# Substitutions in a minibinder against a bacterial DUF3313 domain-containing protein

Target sequence: MQRVRTTLFLAFALVNSGCLSTILGTKENKSKDYHMPAPGRGWDTIDPAEADAAYRNEKDNAILNISSTCGEERFRSLEELTKVVLRQLPDNTVSAPSRPMTIGGHPGLVTDAKGTVDGEDLDVRVAVVRSPKCIYDIILAGRKLDSSSQLAFDTALAGFSEGSKR

Starting binder sequence: MTLKEMVEELKEMMDSTEYGKHAYRKLMERVEDYLDNGGKFNSNSPVSLLELLVEFIVNLIQYKRRARQ

Computed backbone of the complex, before any changes:
């Protein structure tokens, strides 16, 4: 039976987690070494399920999440990594080329796509970031991605960091 | 993809991992309730269905990424 002293350590670690998932990700090849700011007003934290963190904006019917994968997937190209994500979107269409972007000092690729679930159109914006250690998927999805949802996505990318002690 | 297909996918997701299981179960229960009521919510709003669809897609994408490990 574990003693009280172990519990105190875990509680203290949780207080400091702007990236709560960092501790929980070790067993699932999740990154322990990154930060992405939570979005501001209008966004509620929701259960991230398999992601590291997730947020919902009820007004916009939008979700923003981030997930990390630090295994064999990091050896694939950004284009292939993006294609794997978009393939899951039913009836997906991509009307514009993916945009290369440096995110947190690492190569990234941003793609806009549309899909359909039960006859409803959905918009998705995906950033895939690849470091030497991990890949990160940052996903914004909603019915109509408006300026406030796009701002939340842009803020997340601008605040993302991984790797060196910066 | 149809709502019935969503329910079957959510069952697979729940059975495949303890990680995220609670979130998948809650989503599945809301979809099943909608289906059991003939495609109408007992309480409120087509807006709630749309939120379910968006939440489902985001979860499916992340689940499939991780399930390939």

All structures and binding outcomes here are computed, and none has been tested by experiment.

1. Thr17Ser/Ala67Leu is predicted to be harmless, ranking about level with the starting binder. Binder loop residue Thr17 hydrogen-bonds to target Glu50, and serine loses that bond despite keeping a hydroxyl. Position 67, in the binder's third helix, has no lasting contact as either residue. The bond appears dispensable, but with no gain the starting design remains the parent sequence.

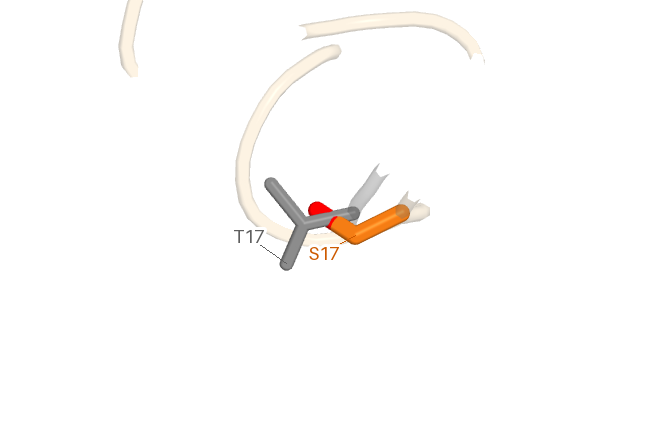
Thr17Ser, with no target residue near enough to draw; close-ups show old side chains in gray, new ones in orange and target residues in blue. Only one of the repeated predictions is pictured each time, with dashes for its possible hydrogen bonds; the discussion ignores those that don't recur across predictions.

2. With Leu3Arg/Ile57Val, predicted binding is far weaker. In the parent sequence, first-helix Leu3 rests against target Asp118, and third-helix Ile57 covers target Leu89, Pro90 and Val117. Valine offers this nonpolar patch less surface, while arginine replaces a hydrophobic side chain with a charged one. The candidate has no reliable pose, so either explanation is conjecture.

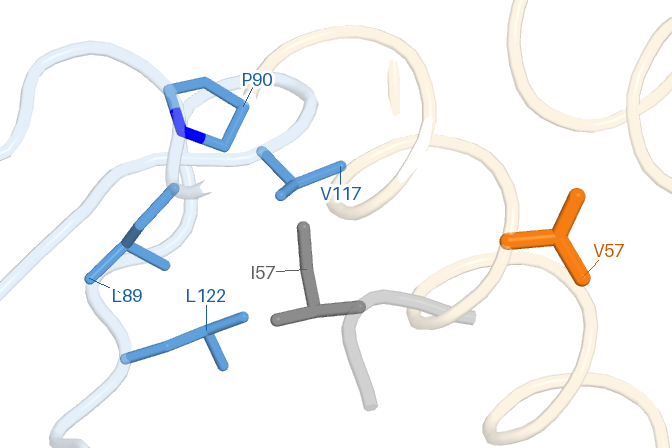
Ile57Val superposed on the parent pose, beside target Leu89, Pro90, Val117 and Leu122.

3. Thr17Glu/Arg65Met ranks lower. Binder Arg65, late in the third helix, forms salt bridges with target Glu73 and Asp137 and a hydrogen bond to the Leu81 backbone. Methionine trades these for nonpolar contact with target Val84. Glu17 loses the bond to target Glu50, and binder Phe41 gains contacts elsewhere. Since candidate 1 tolerates losing that bond, the missing arginine is the likelier cause, although the new charge at 17 may contribute.

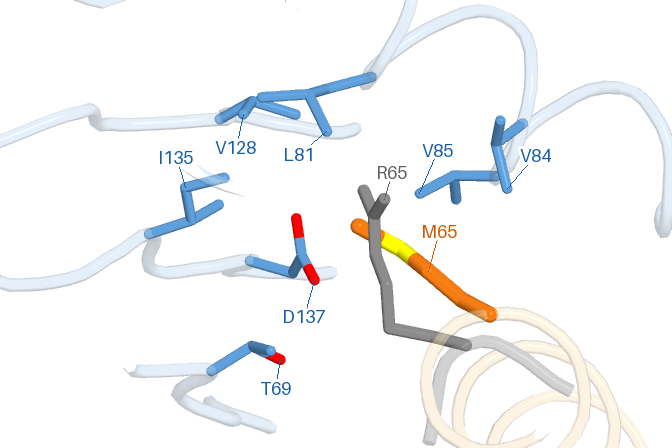
Arg65Met among target residues including Leu81, Val84 and Asp137.

4. Thr17Leu/Lys64Leu leaves predicted affinity about unchanged. Binder position 17 again gives up target Glu50 at no evident cost. In the third helix, Lys64 lies against target Gln88, whereas leucine touches Val84 on the same target helix. A positive charge seems unnecessary here, and the pair is not carried forward.

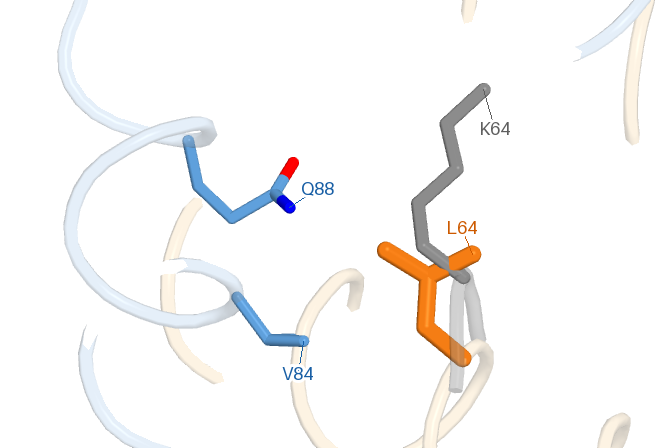
Lys64Leu beside target Val84 and Gln88, with the old binder overlaid on the new pose.

5. Leu50Glu/Ile61Val is computed to be highly unfavorable. Both positions lie in the binder's third helix, where Leu50 meets target Asn61 and Arg143, and Ile61 sits against target Val85, Gln88 and Ile139. Burying a carboxylate at 50 could be costly, and valine at 61 could leave a gap. No dependable complex is modelled, leaving these possibilities unresolved.

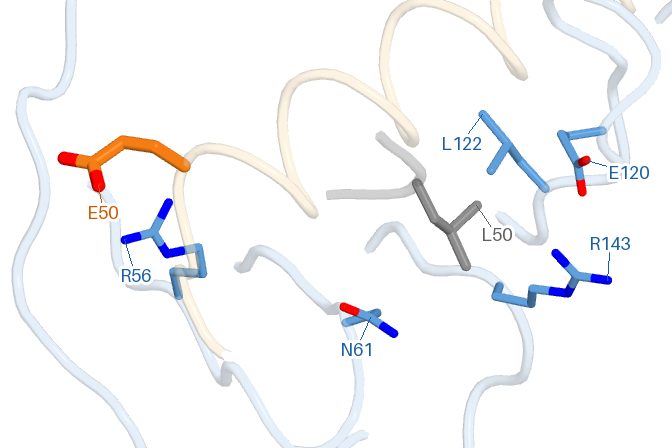
Leu50Glu placed on the parent pose, near target Arg56, Asn61, Glu120, Leu122 and Arg143.

6. Tyr24Asn/Val58Tyr ranks far lower. The binder's second-helix Tyr24 lies against target Ala49 and Glu50, while third-helix Val58 only grazes target Ile63, Asn65, Ile139 and Ala141. Light contact need not mean spare room, and a tyrosine ring may crowd these strand residues. Losing the ring at 24 may also matter, but the pose is too uncertain to tell.

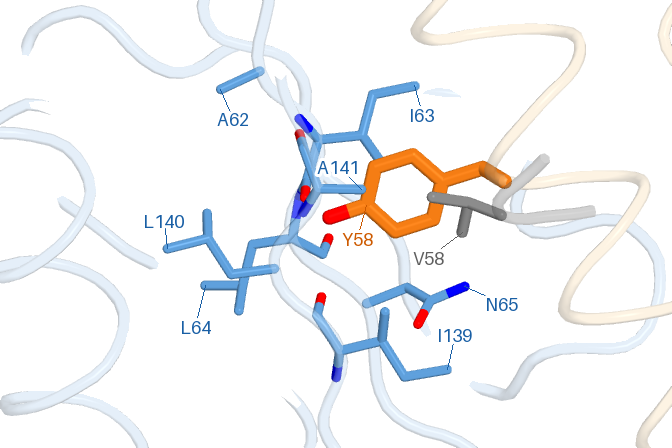
Val58Tyr overlaid on the parent pose, facing target Ile63, Asn65, Ile139, Ala141 and their neighbors.

7. Predicted affinity falls sharply with Leu3Asn/Leu50Trp. The binder gives up the leucine beside target Asp118 and the one beside target Asn61 and Arg143. Asparagine is polar and a poor helix former, and tryptophan may be too bulky for its site. Again no trustworthy pose emerges. Each leucine has now been replaced in two unfavorable candidates, though never alone.

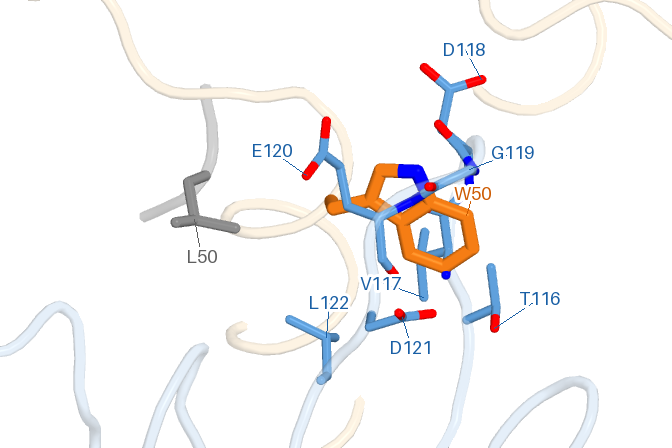
Leu50Trp set onto the parent pose, beside the target segment from Thr116 to Leu122.

8. Glu9Lys/Lys64Gln ranks higher and becomes the parent sequence. Binder position 9, in the first helix, has no persistent target contact before or after. Neutral Gln64 touches target Val84, where lysine touched Gln88. Leucine makes the same switch in candidate 4 without a gain, so that contact does not explain the result. An effect on the binder's own helices or overall charge distribution is possible, and neither substitution can be credited separately.

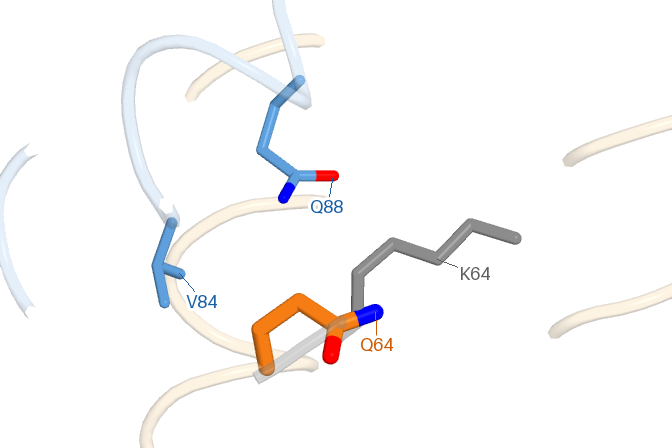
Lys64Gln near target Val84 and Gln88, with the old binder superposed on the new pose.

9. Met6Leu/Leu49Phe is predicted to be harmful. Binder Met6, in the first helix, only brushes target Val117, whereas leucine contacts both Val117 and Pro90. In the third helix, Leu49 skims target Glu120, and phenylalanine reaches Val117. The added nonpolar contact does not account for the decline; the new shapes may fit less well within the binder itself.

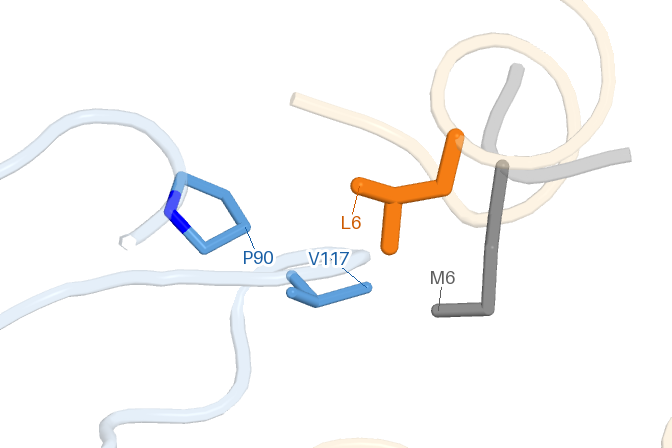
Met6Leu next to target Pro90 and Val117.

10. Tyr19Met/Arg65His gives much weaker predicted binding. Binder Arg65 lies along target Thr69, Leu81 and Ile135, bonding to the Leu81 backbone and pairing with Asp137. The shorter, mostly neutral histidine makes only hydrogen bonds, to target Thr69 and Asp137. Second-helix Met19 touches target Glu50, where tyrosine grazed Thr26. The pose shifts, and binder Leu50 leaves target Ala62, Ile63 and Gly142. Together with candidate 3, this suggests that position 65 needs arginine's reach and charge.

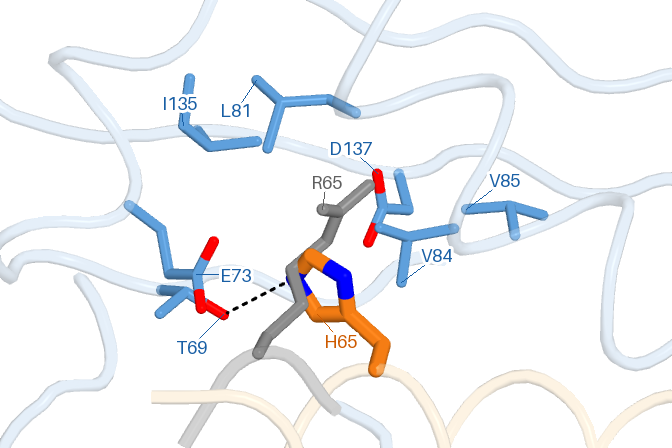
Arg65His with target Thr69, Leu81, Ile135, Asp137 and nearby residues.

11. Glu51Phe/Gln64Leu is computed to be strongly unfavorable. Binder Glu51, early in the third helix, touches target Ile63 and forms a salt bridge with Arg56. Phenylalanine keeps Ile63 and adds Ile46, but leaves the arginine without this partner. Leu64 retains the contact with target Val84, while binder Ile61 loses target Gln88. The broken salt bridge is a plausible cause, although giving up Gln64 may also undo some of candidate 8's gain.

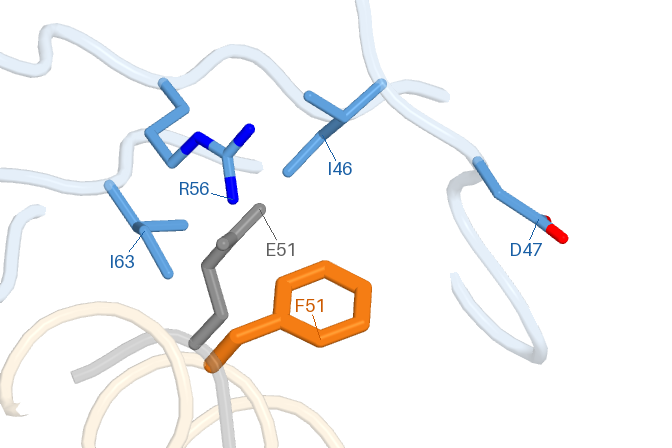
Glu51Phe beside target Ile46, Asp47, Arg56 and Ile63.

12. Predicted affinity falls with Val54Pro/Ile61Gln. Binder Val54 sits on target Ile63, and proline adds Asn61, Ala141 and Gly142, but it lacks the backbone NH needed within a helix. Gln61 hydrogen-bonds to the target Val85 backbone and touches Val85 and Ile139, while losing Gln88. The pose moves, pulling binder Leu50 off target Ala62, Ile63 and Gly142. Helix distortion or a polar group at a largely nonpolar site could outweigh the new contacts.

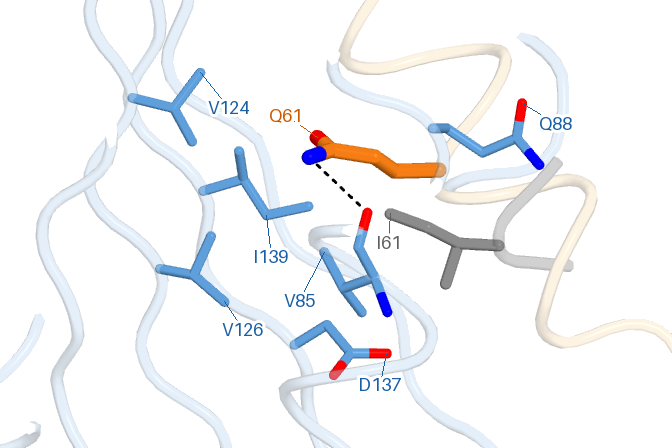
Ile61Gln among target residues including Val85, Gln88 and Ile139.

13. Thr2Tyr/Tyr19His ranks below the parent sequence. Near the binder's N-terminus, Thr2 scarcely meets target Asp118, whereas Tyr2 lies against it and makes a backbone hydrogen bond. Binder Met1 loses its own backbone bond to Asp118, so one bond replaces another. His19 contacts target Thr26 more fully than tyrosine does. These changes offer no clear reason for the drop.

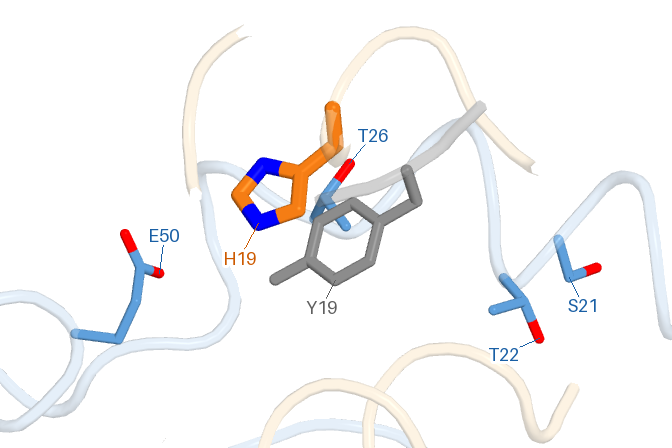
Tyr19His near target Ser21, Thr22, Thr26 and Glu50.

14. Met6Leu/Val54Phe gives weaker predicted binding. Binder Leu6 now only grazes target Pro90, in place of methionine's faint contact with Val117. Phe54 extends beyond valine's partner, target Ile63, to Asn65, Ile139 and Ala141. The ring may be too large for a close fit against these strands. However, Met6Leu also appears in the lower-ranking candidate 9 and could be responsible in both.

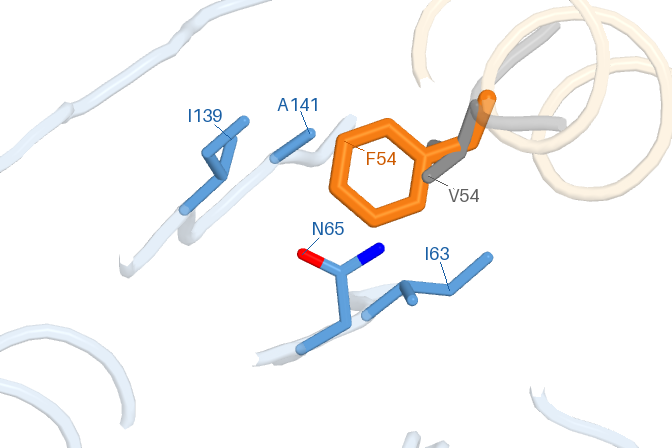
Val54Phe against target Ile63, Asn65, Ile139 and Ala141.

15. With Leu53Val/Arg68Glu, predicted affinity rises sharply, and this candidate becomes the parent sequence. At the end of the binder's third helix, Arg68 sits near the like charge of target Arg76. Glutamate turns that repulsion into a salt bridge, despite lying close to target Glu73. Val53 keeps leucine's contact with target Val117. Elsewhere, binder Met1 gains a backbone bond to target Thr116, Met6 settles against target Val117, and Tyr19 bonds to target Glu50. Binder Arg66 also escapes the like charge of target Lys30. The charge reversal is an appealing explanation, but the smaller residue at 53 may also help the binder settle.

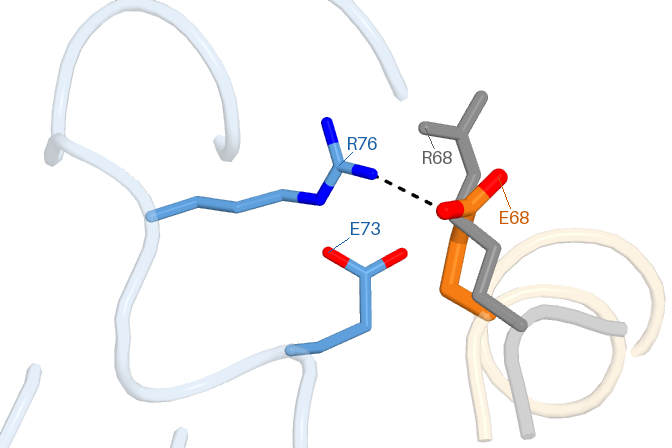
Arg68Glu with target Glu73 and Arg76.

16. Phe56Tyr/Ile61Thr is computed to be neutral and is not kept. Binder Phe56, in the third helix, has no stable target contact, and tyrosine just reaches Gln88 and Pro90. Thr61 replaces isoleucine's firm contact with target Val85 and Gln88 with light touches there and at Val84 and Asp137. The recent gains at binder Met1, Met6 and Tyr19 disappear, while Leu3 gains target Val117 and Asp118. Threonine's branched shape may be an adequate substitute, or other changes may compensate.

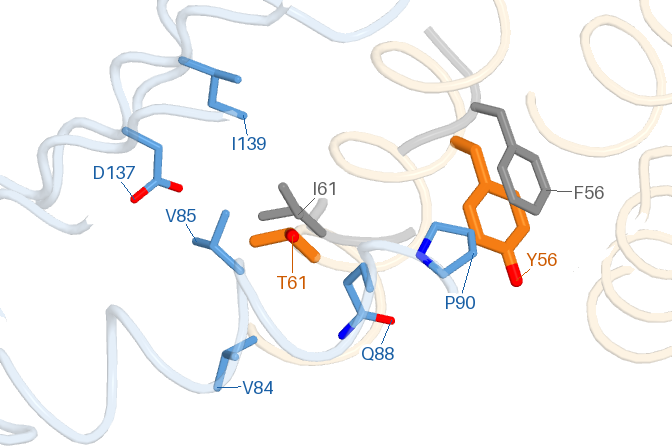
Ile61Thr and Phe56Tyr near target Val84, Val85, Gln88, Pro90, Asp137 and Ile139.

17. Ser48Thr/Arg66Lys ranks much lower. Binder position 48, near the start of the third helix, has no sustained target contact either way. Arg66 forms a salt bridge with target Glu50, but lysine instead rests on Thr26. Binder Tyr19 also loses Glu50, Met1 loses target Thr116, and Phe41 leaves target Val117. Keeping the charge does not keep the bridge, perhaps because arginine's longer, forked side chain is needed. An effect of threonine on the helix cannot be excluded.

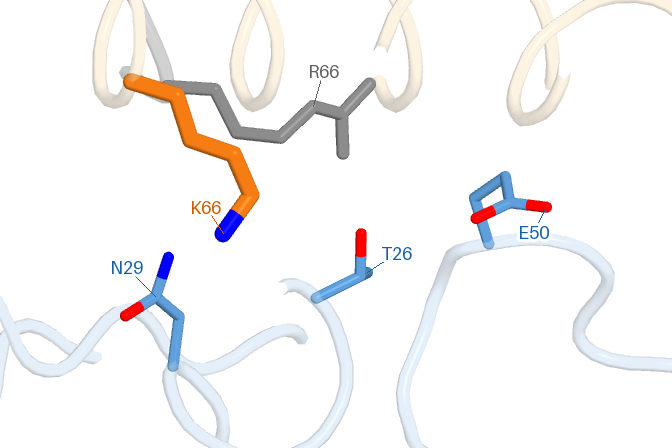
Arg66Lys beside target Thr26, Asn29 and Glu50.

18. Phe41Ile/Gln62Lys is predicted to be very harmful. Binder loop residue Phe41 spreads across target Val117, Asp118, Glu120 and Arg143, with a backbone hydrogen bond to Asp118. Isoleucine holds none of these, and neighboring binder Asn42 loses its bond to target Arg143. Third-helix Gln62 hydrogen-bonds to target Lys30, whereas Lys62 bonds to the target Ser68 backbone. The broad ring probably anchors the loop, though a new positive charge in Lys30's vicinity could also hurt.

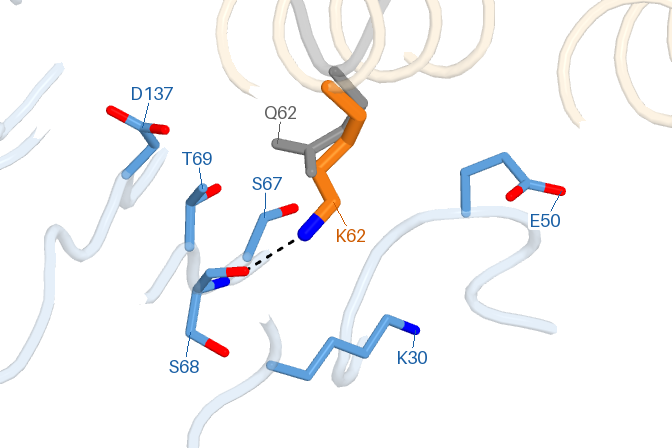
Gln62Lys among target residues including Lys30, Glu50 and Ser68.

19. Predicted binding is far weaker with Asn42Ser/Ile61Ser. Binder Asn42 touches target Glu120 and makes a backbone hydrogen bond with Arg143, and serine keeps neither. Ser61 contacts target Val84 and Val85 but loses Gln88. The pose shifts, and binder Phe41 comes away from target Val117. Since threonine at 61 is tolerated in candidate 16, the loosened loop is a reasonable suspect, although serine may simply be too small at 61.

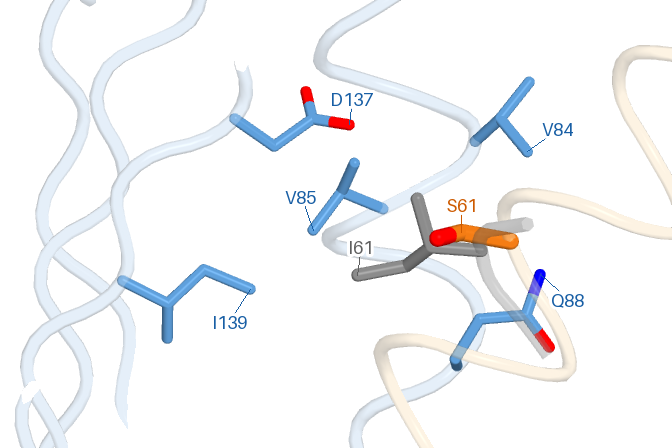
Ile61Ser near target Val84, Val85, Gln88, Asp137 and Ile139.

The best design is candidate 15, carrying Glu9Lys/Leu53Val/Lys64Gln/Arg68Glu. It ranks far above the start, and its interface is predicted with confidence.

Final binder sequence: MTLKEMVEKLKEMMDSTEYGKHAYRKLMERVEDYLDNGGKFNSNSPVSLLELVVEFIVNLIQYQRRAEQ

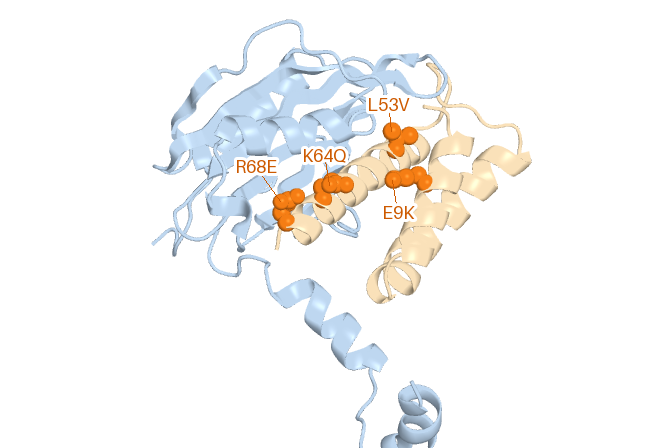
The final complex, with the target pale blue, the binder pale orange and side chains that differ from the start as orange spheres.

Because substitutions come in pairs, the preferences at individual positions are inferences. The predictions favor a binder whose third helix presents modest aliphatic side chains: Leu50 and Val54 at target Ile63, Val53 at target Val117, Ile57 at target Leu89 and Pro90, and Ile61 at target Val85 and Gln88, where threonine can be tolerated. The binder's Phe41 and Asn42 hold a loop against target Glu120 and Arg143, while its N-terminus makes backbone bonds to target Thr116 and Asp118.

Around this core, the predictions favor matched charges: binder Glu51 with target Arg56, binder Arg65 with target Asp137, binder Arg66 with target Glu50, and binder Glu68 with target Arg76. Neutral glutamine suits binder positions 62 and 64, and position 17 appears permissive. They disfavor large rings at binder positions 50, 54 and 58, proline within the interface helix, a charge at 50, shorter replacements for Arg65 or Arg66, and changes that release the loop. Added contacts alone do not reliably strengthen predicted binding.